Mutating a minibinder against a Lichtheimiaceae cyclin domain-containing protein

The target is a cyclin domain-containing protein from Lichtheimiaceae: MGTLQFRQSNLDALLTYAVSNVDSIIQCSPPKKHYQHMLLPSLQSFITTMYSRCHLTPTVLIIALIYLDRLKCKLPSQARGEFDTHYKLFLAAILLASKYIEDHNRLTKSICRAVAPLYGPRELAEMERSFLAIVSVSQIK

The starting minibinder is: MLSEEELRAKLAKLGIKSNGNSKKFRLRREIRNKEEFIQFLKTFLANSDDEDNEEEKELIRRIIRKYEEELEEKKEELKQ

Predicted starting complex, target first:
């Protein structure tokens, strides 16, 4: 049992926490049967794939969780989301976290490429702007 | 700072709708969430090995401290 197995187990715990954290933010409606133009993987698959494909780091993910916590503080008591709100919240959070951590948009570009079949650049920009407006109070530092 | 209408509009862009807003409910939810996140981060650090990035570990320690301060503030607010 080497150090690498321990780090991988710690990473697995972080990803599991992130999936559970995002899933618990808000109760979302199921997709309407007349809106079959969007195919979504499970939230777990989406988050783990984004982490791997975009080369996110534990720090980026933890910062994203902070942004998600800030948004949770602003939610009304009986808020409901749409079928893809969990995905939009996660995407907006990692976009903001990537910009907080990195100088020059490498992660932003990777995220945009990774979700292109599901969301276009204008949709991602709107998600990010809306999320930022909700949580823009105090930064982490 | 967002007005109530501006906040609702931004939430709607994310697909979020609501018909209620209890401050005491939100404060209790916030306290629970901060307690859970703090505990997770402490466990995450405890399971980190010595070879992990010390700069990232120090960032996480600062986040824990900041959250602990915010938690105490929110607990005091709830007592009112």
């Amino acid at each position: 049992m080497g150090t690498l197995q321990f780090r991988q187990s710690n990473l697995d715990a972080l990803l599991t926490y992130a999936v559970s954290n995002v899933d618990s933010i808000i109760q979302c409606s199921p997709p309407k049967k007349h809106y079959q133009h969007m195919l979504l993987p499970s939230l777990q698959s989406f988050i783990t794939t984004m982490y791997s494909r975009c080369h996110l780091t534990p720090t980026v993910l933890i910062i994203a969780l902070i942004y998600l916590d800030r948004l949770k503080c602003k939610l009304p008591s009986q808020a409901r989301g749409e079928f893809d709100t969990h995905y939009k919240l996660f995407l907006a959070a990692i976009l903001l976290a990537s910009k907080y951590i990195e100088d020059h948009n490498r992660l932003t570009k990777s995220i945009c490429r990774a979700v292109a079949p599901l969301y276009g650049p204008r949709e991602l920009a709107e998600m990010e702007r809306s999320f930022l407006a909700i949580v823009s109070v105090s930064q982490i530092k | 700072m967002l007005s109530e209408e501006e906040l609702r509009a931004k939430l709607a862009k994310l697909g979020i709708k609501s018909n209620g807003n209890s401050k005491k409910f939100r404060l209790r939810r916030e306290i629970r969430n901060k307690e859970e996140f703090i505990q997770f981060l402490k466990t995450f650090l405890a399971n980190s090995d010595d070879e992990d990035n010390e700069e990232e570990k120090e960032l996480i320690r600062r986040i824990i401290r900041k959250y602990e301060e915010e938690l105490e503030e929110k607990k005091e607010e709830l007592k009112q």

All structures and outcomes described here are a model's predictions, plausible but not verified by experiment.

What does K17D, a charge reversal in the binder's strand, do to the starting design?

Result: Predicted affinity decreases, so the starting design remains the parent sequence. Either residue pairs with target R80 through a backbone hydrogen bond, while binder K13 loses contact with target S130. An aspartate near an arginine might look attractive, but no salt bridge appears, and the contacts do not clearly explain the loss.

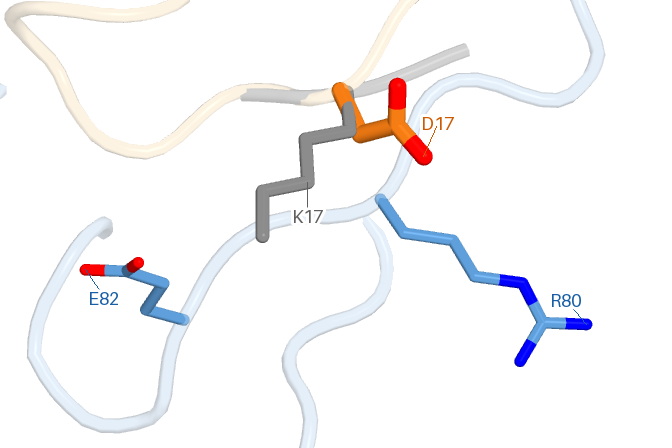
K17D beside target R80 and E82, with the old side chain gray, the new one orange and target residues blue. The close-ups each come from a single predicted structure, whose polar contacts are dashed; the text follows the consensus of the predictions, so the two can differ.

How does Y67R, in the binder's third helix, fare?

Result: It is predicted to destabilize the complex greatly and is dropped. The tyrosine lies against target I66 and D69 and hydrogen bonds to D69. Arginine could in principle pair with that aspartate, yet the mutant cannot be placed reliably, suggesting that the aromatic ring matters.

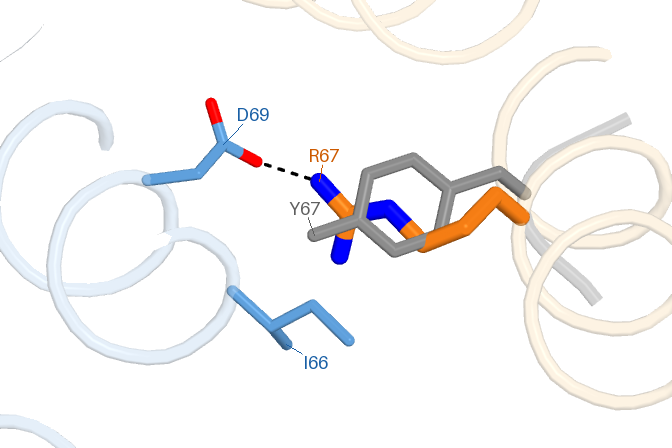
Y67R near target I66 and D69.

What happens with K10R/Y67M, which changes the first and third helices together?

Result: A large predicted loss rules the pair out. In the parent sequence, binder K10 rests on target S130, A133 and I134; the mutant has no dependable binding geometry. Methionine is hydrophobic but cannot reproduce tyrosine's hydrogen bond to target D69, although either mutation could be responsible.

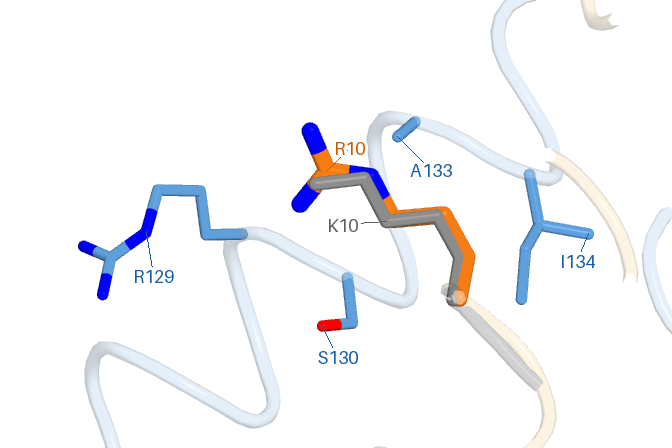
K10R among target R129, S130, A133 and I134.

And K34R/I63G, in the second and third helices?

Result: This pair is computed to be strongly unfavorable and is discarded. Binder K34 normally forms a salt bridge with target D69, and binder I63 meets target I66, but the mutant's placement is uncertain. Arginine keeps the charge, whereas glycine removes hydrophobic surface and tends to weaken helices. Their effects cannot be separated here.

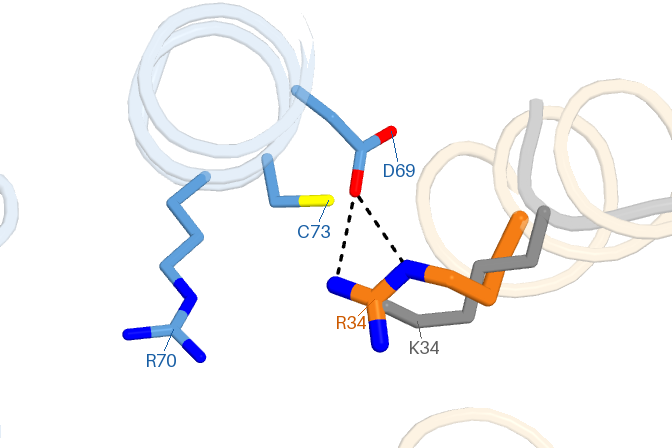
K34R with target D69, R70 and C73.

Does R8A, in the first helix, make a difference?

Result: It is expected to enhance affinity and joins the parent sequence. Neither residue touches the target consistently. Elsewhere, binder R29 gains a hydrogen bond to the backbone of target P76, while binder L2 leaves target A133 and binder G15 loses its bond to target T85. Alanine may help by favoring the helix, but no direct contact explains the result.

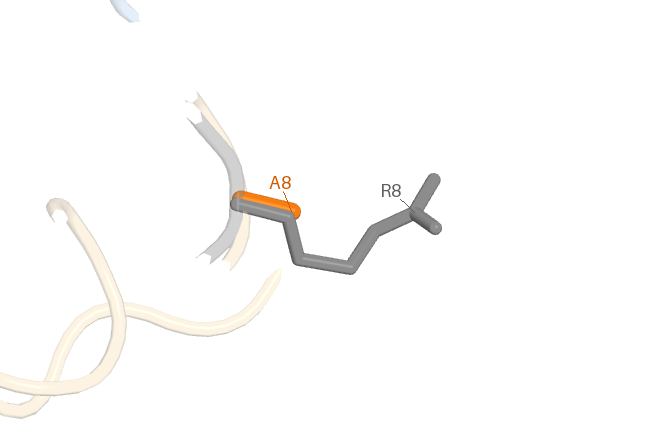
R8A, with no target residue close enough to draw.

What follows from Y67N, which puts a small amide in the third helix?

Result: Predicted affinity decreases sharply, and tyrosine stays. Its ring and hydroxyl engage target D69, whereas the mutant has no trustworthy placement. Asparagine can also donate a hydrogen bond, but probably lacks the necessary reach and flat nonpolar surface.

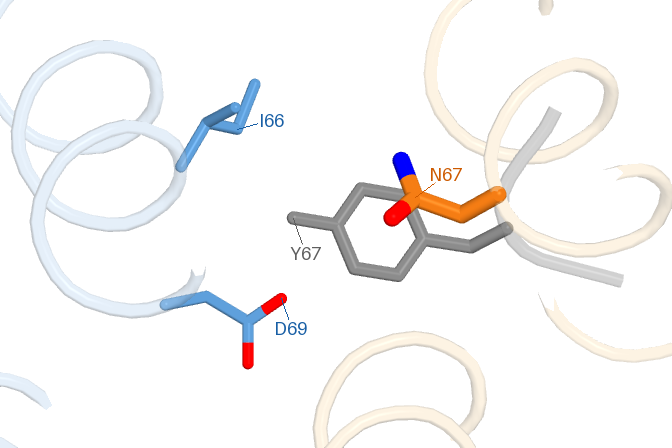
Y67N beside target I66 and D69.

How does the second helix respond to N47R?

Result: The mutation is expected to reduce affinity greatly and is rejected. Asparagine only grazes target N10, and arginine merely brushes target N10 and A13. Some contacts return elsewhere, but binder R26 loses target P76 and S77, and binder R29 loses its bond to P76. The long, charged side chain may shift how the helix sits.

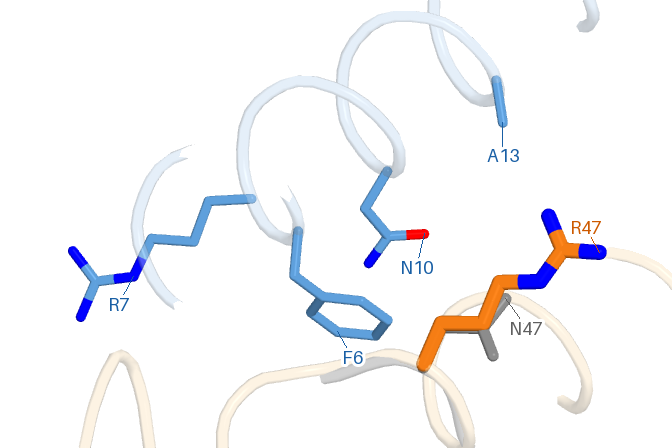
N47R near target F6, R7, N10 and A13.

What does F44Y do by adding a hydroxyl to a ring in the same helix?

Result: It is predicted to stabilize the complex and is carried forward with R8A. Phenylalanine touches target F6, N10, L14 and I62. Tyrosine keeps N10 and L14 and hydrogen bonds to N10 through its own backbone, not its hydroxyl. Binder N47 now meets target F6, while binder L41 leaves target I62. A reseating of the helix is a plausible explanation.

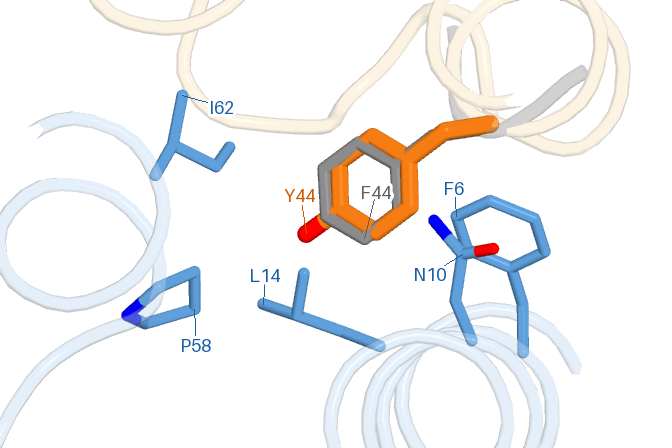
F44Y among target F6, N10, L14, P58 and I62.

What if N47G removes the side chain one turn farther along?

Result: Predicted affinity is essentially unchanged, and the parent sequence stands. The contact with target F6 disappears, leaving glycine just skimming target N10. That contact therefore seems dispensable, and the trouble with arginine more likely comes from added bulk or charge than from losing asparagine.

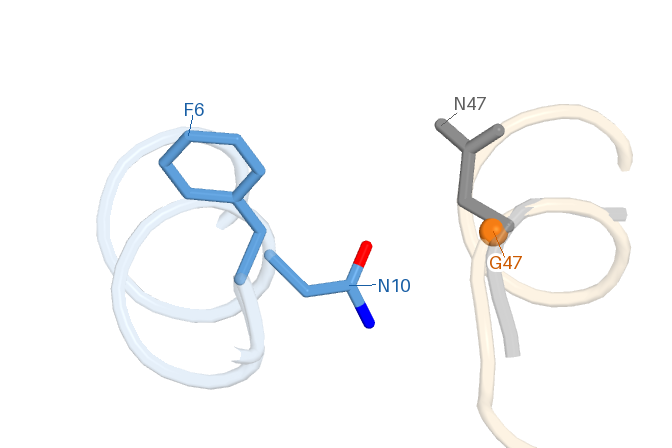
N47G beside target F6 and N10.

How does S22T/Y67K, altering the loop after the strand and the third helix, compare?

Result: It is computed to be highly unfavorable and is not kept. The backbone of binder S22 bonds to target S77, and binder Y67 bonds to target D69, but the mutant's contacts cannot be assigned confidently. Earlier mutants cast suspicion on losing the tyrosine, without clearing S22T.

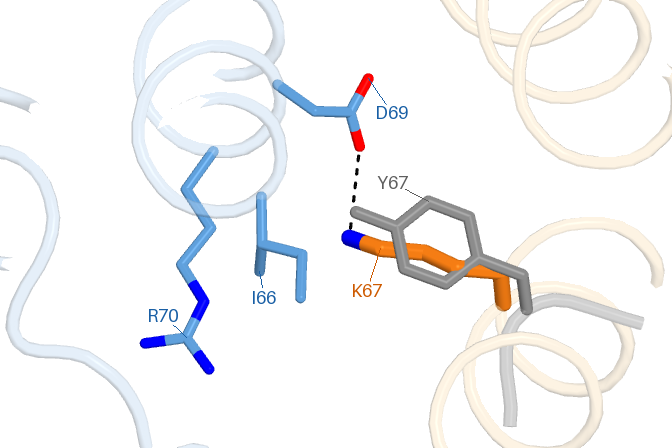
Y67K near target I66, D69 and R70.

What does K17D do now that the parent sequence carries R8A/F44Y?

Result: It brings a large predicted loss, so lysine remains. The backbone pairing with target R80 survives, but binder S22, R26 and N47 lose contacts with target S77, P76 and F6, respectively. The side chain seems to matter indirectly, perhaps because aspartate is poorly suited to strands.

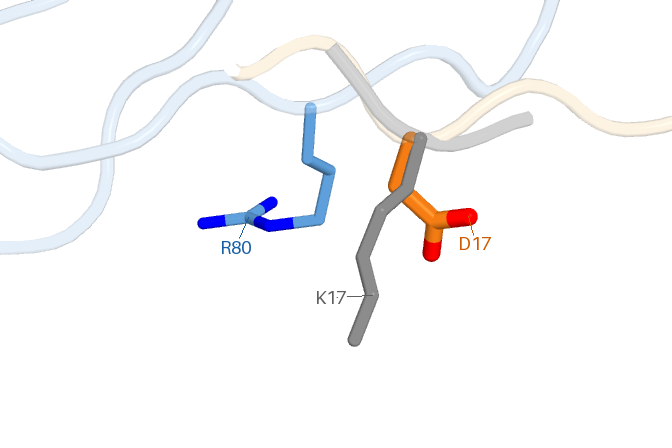
K17D next to target R80.

What comes of S18A, which removes a hydroxyl from the strand?

Result: The mutation is computed to be about neutral and is not adopted. Alanine sits against target P76 just as serine does, so the hydroxyl appears unnecessary. Binder N19 gains a backbone pairing with target Q78, while binder N21 loses contact with target P76.

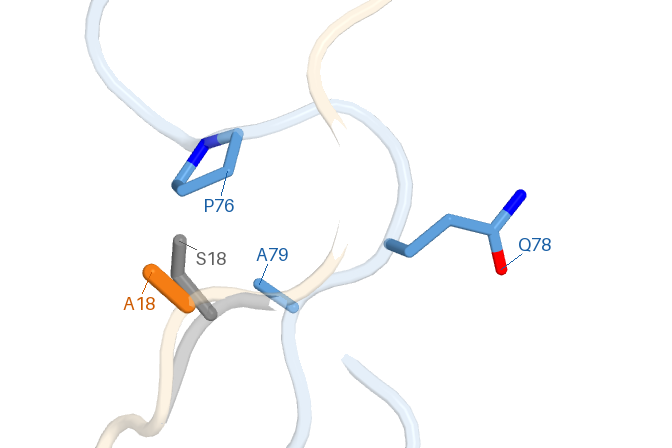
S18A with target P76, Q78 and A79.

What is the effect of R29Q in the second helix?

Result: Predicted affinity decreases steeply, and arginine is retained. It donates hydrogen bonds to the backbone of target K72, L75 and P76, where a target helix ends. Glutamine makes no lasting contact, probably because a shorter, neutral side chain cannot cap those carbonyls as arginine does.

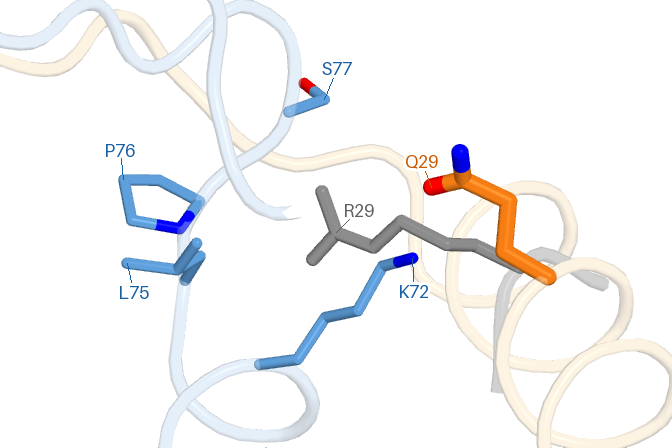
R29Q near target K72, L75, P76 and S77.

How do the strand and following loop respond to S18A/S22D?

Result: The pair yields a predicted gain, and both mutations enter the parent sequence. Binder position 18 still touches target P76, and the backbone at 22 still bonds to target S77. The pairing of binder N19 with target Q78 appears, as it does with S18A alone. Since that mutant is neutral, S22D seems to contribute, alone or in combination. Aspartate may steady the loop, though it makes no new target contact.

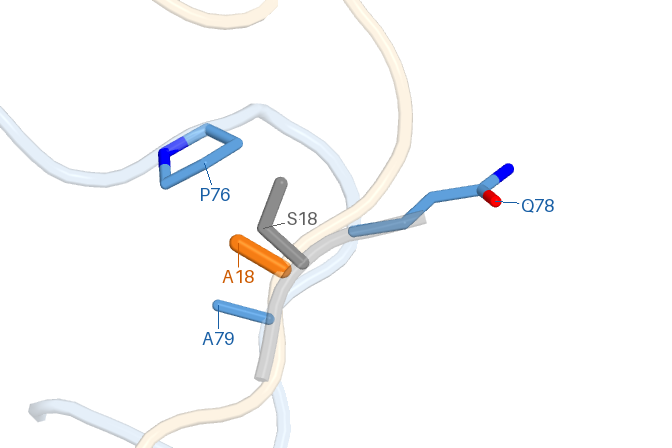
S18A, from the double mutant, beside target P76, Q78 and A79.

What happens when G20E adds a side chain to that loop?

Result: It is expected to reduce affinity and is set aside. Glycine lightly brushes target P76 and S77, whereas glutamate pairs with the backbone of target S77 and Q78 and leans on Q78. These added contacts do not explain the outcome; the loop may prefer a shape that glycine adopts more easily.

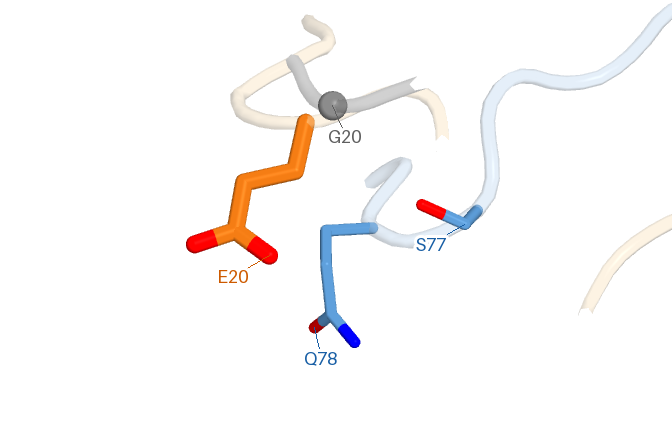
G20E next to target S77 and Q78.

What about A18V, which puts a branched side chain in the strand?

Result: It is computed to be unfavorable, so alanine stays. Both residues touch target P76, and binder G20 even gains hydrogen bonds to target S77. With serine and alanine both tolerated, the space may suit only small residues, although the contacts do not show the cause.

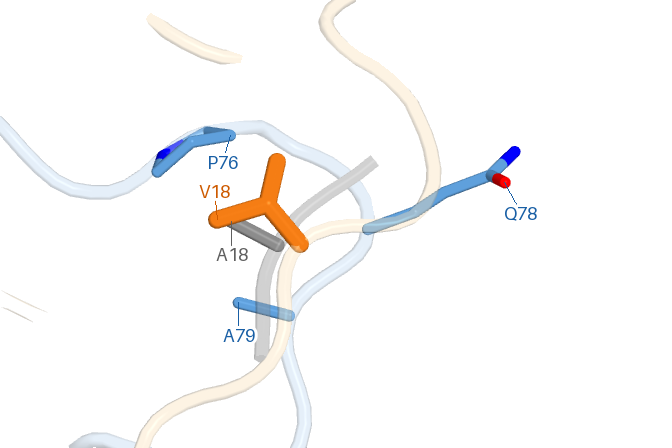
A18V among target P76, Q78 and A79.

How does L2S/R29F, changing the N-terminal loop and the second helix, turn out?

Result: It is predicted to destabilize the complex severely and is discarded. Serine gives up leucine's contact with target A133. Phenylalanine, unable to make arginine's hydrogen bonds, only grazes target K72, and binder N19, N21 and D22 lose their bonds to target Q78 or S77. R29Q makes position 29 the likelier cause, but L2S may contribute.

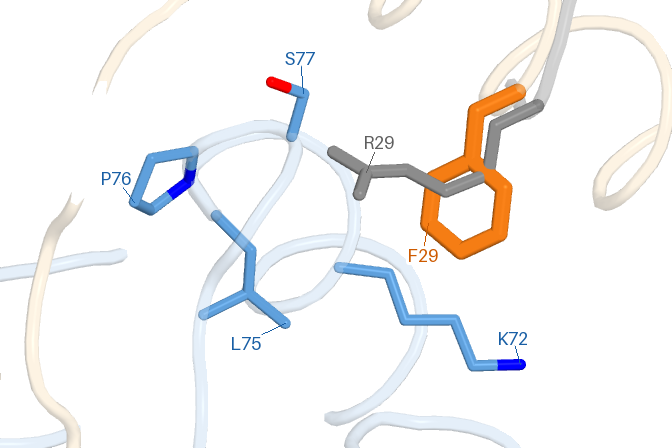
R29F near target K72, L75, P76 and S77.

Does N19D, which adds a negative charge to the strand, change anything?

Result: Predicted affinity holds roughly level, and asparagine is kept. Aspartate preserves the backbone pairing with target Q78 and also nestles against that residue. This position appears to tolerate an acid that position 17 does not.

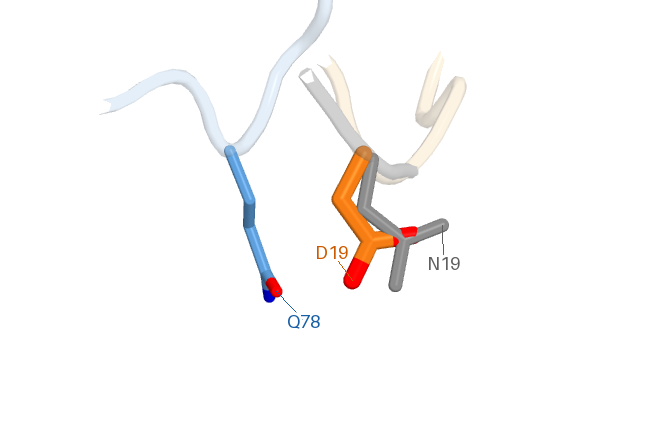
N19D beside target Q78.

What does R26N do in the second helix?

Result: Little change in affinity is expected, and the parent sequence stands. Arginine hydrogen bonds to the backbone of target C73 and L75 and lies along target P76 and S77; asparagine keeps only S77. The contacts do not explain why this costs so little compared with replacing binder R29.

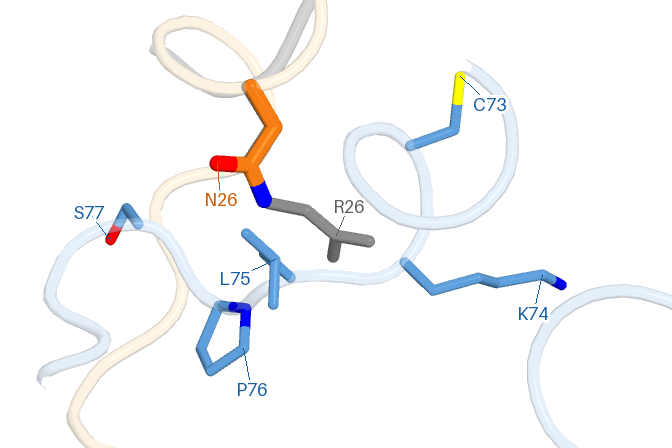
R26N with target C73, K74, L75, P76 and S77.

The best design carries R8A/S18A/S22D/F44Y, has a confidently modelled interface and shows a large predicted gain over the start: MLSEEELAAKLAKLGIKANGNDKKFRLRREIRNKEEFIQFLKTYLANSDDEDNEEEKELIRRIIRKYEEELEEKKEELKQ

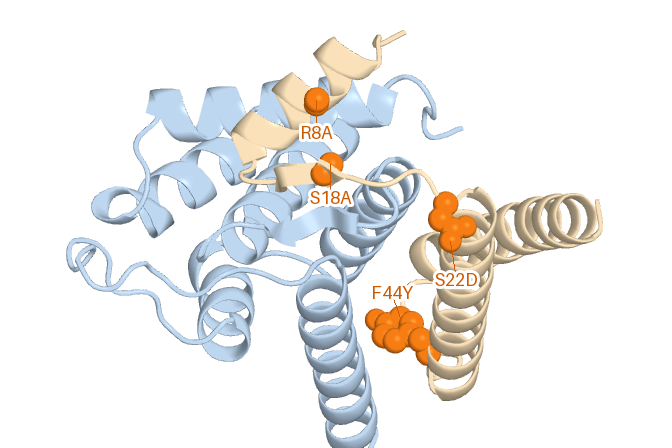
The final complex, with the target pale blue, the binder pale orange and side chains that differ from the start as orange spheres.

The predictions favor a binder that covers the target's hydrophobic surfaces while hydrogen bonding to its exposed backbone. Binder L14 meets target L89, M127 and F131, binder I16 meets target I26 and L75, and binder F37 and F40 flank target Y17, though none of these is tested by mutation. The clearest preferences are arginine at binder position 29, reaching the backbone of target K72, L75 and P76, and tyrosine at 67, engaging target D69 alongside binder K34. Tyrosine also outperforms phenylalanine at 44, against target N10 and L14.

Along the binder's strand and loop, the predictions favor lysine at 17, a small residue at 18, glycine at 20 and, together with A18, aspartate at 22. Away from the interface, alanine is preferred to arginine at 8. They argue against aspartate at 17, valine at 18, glutamate at 20, arginine at 47 and replacing binder R29 or Y67, and against assuming that extra contacts alone make a better design.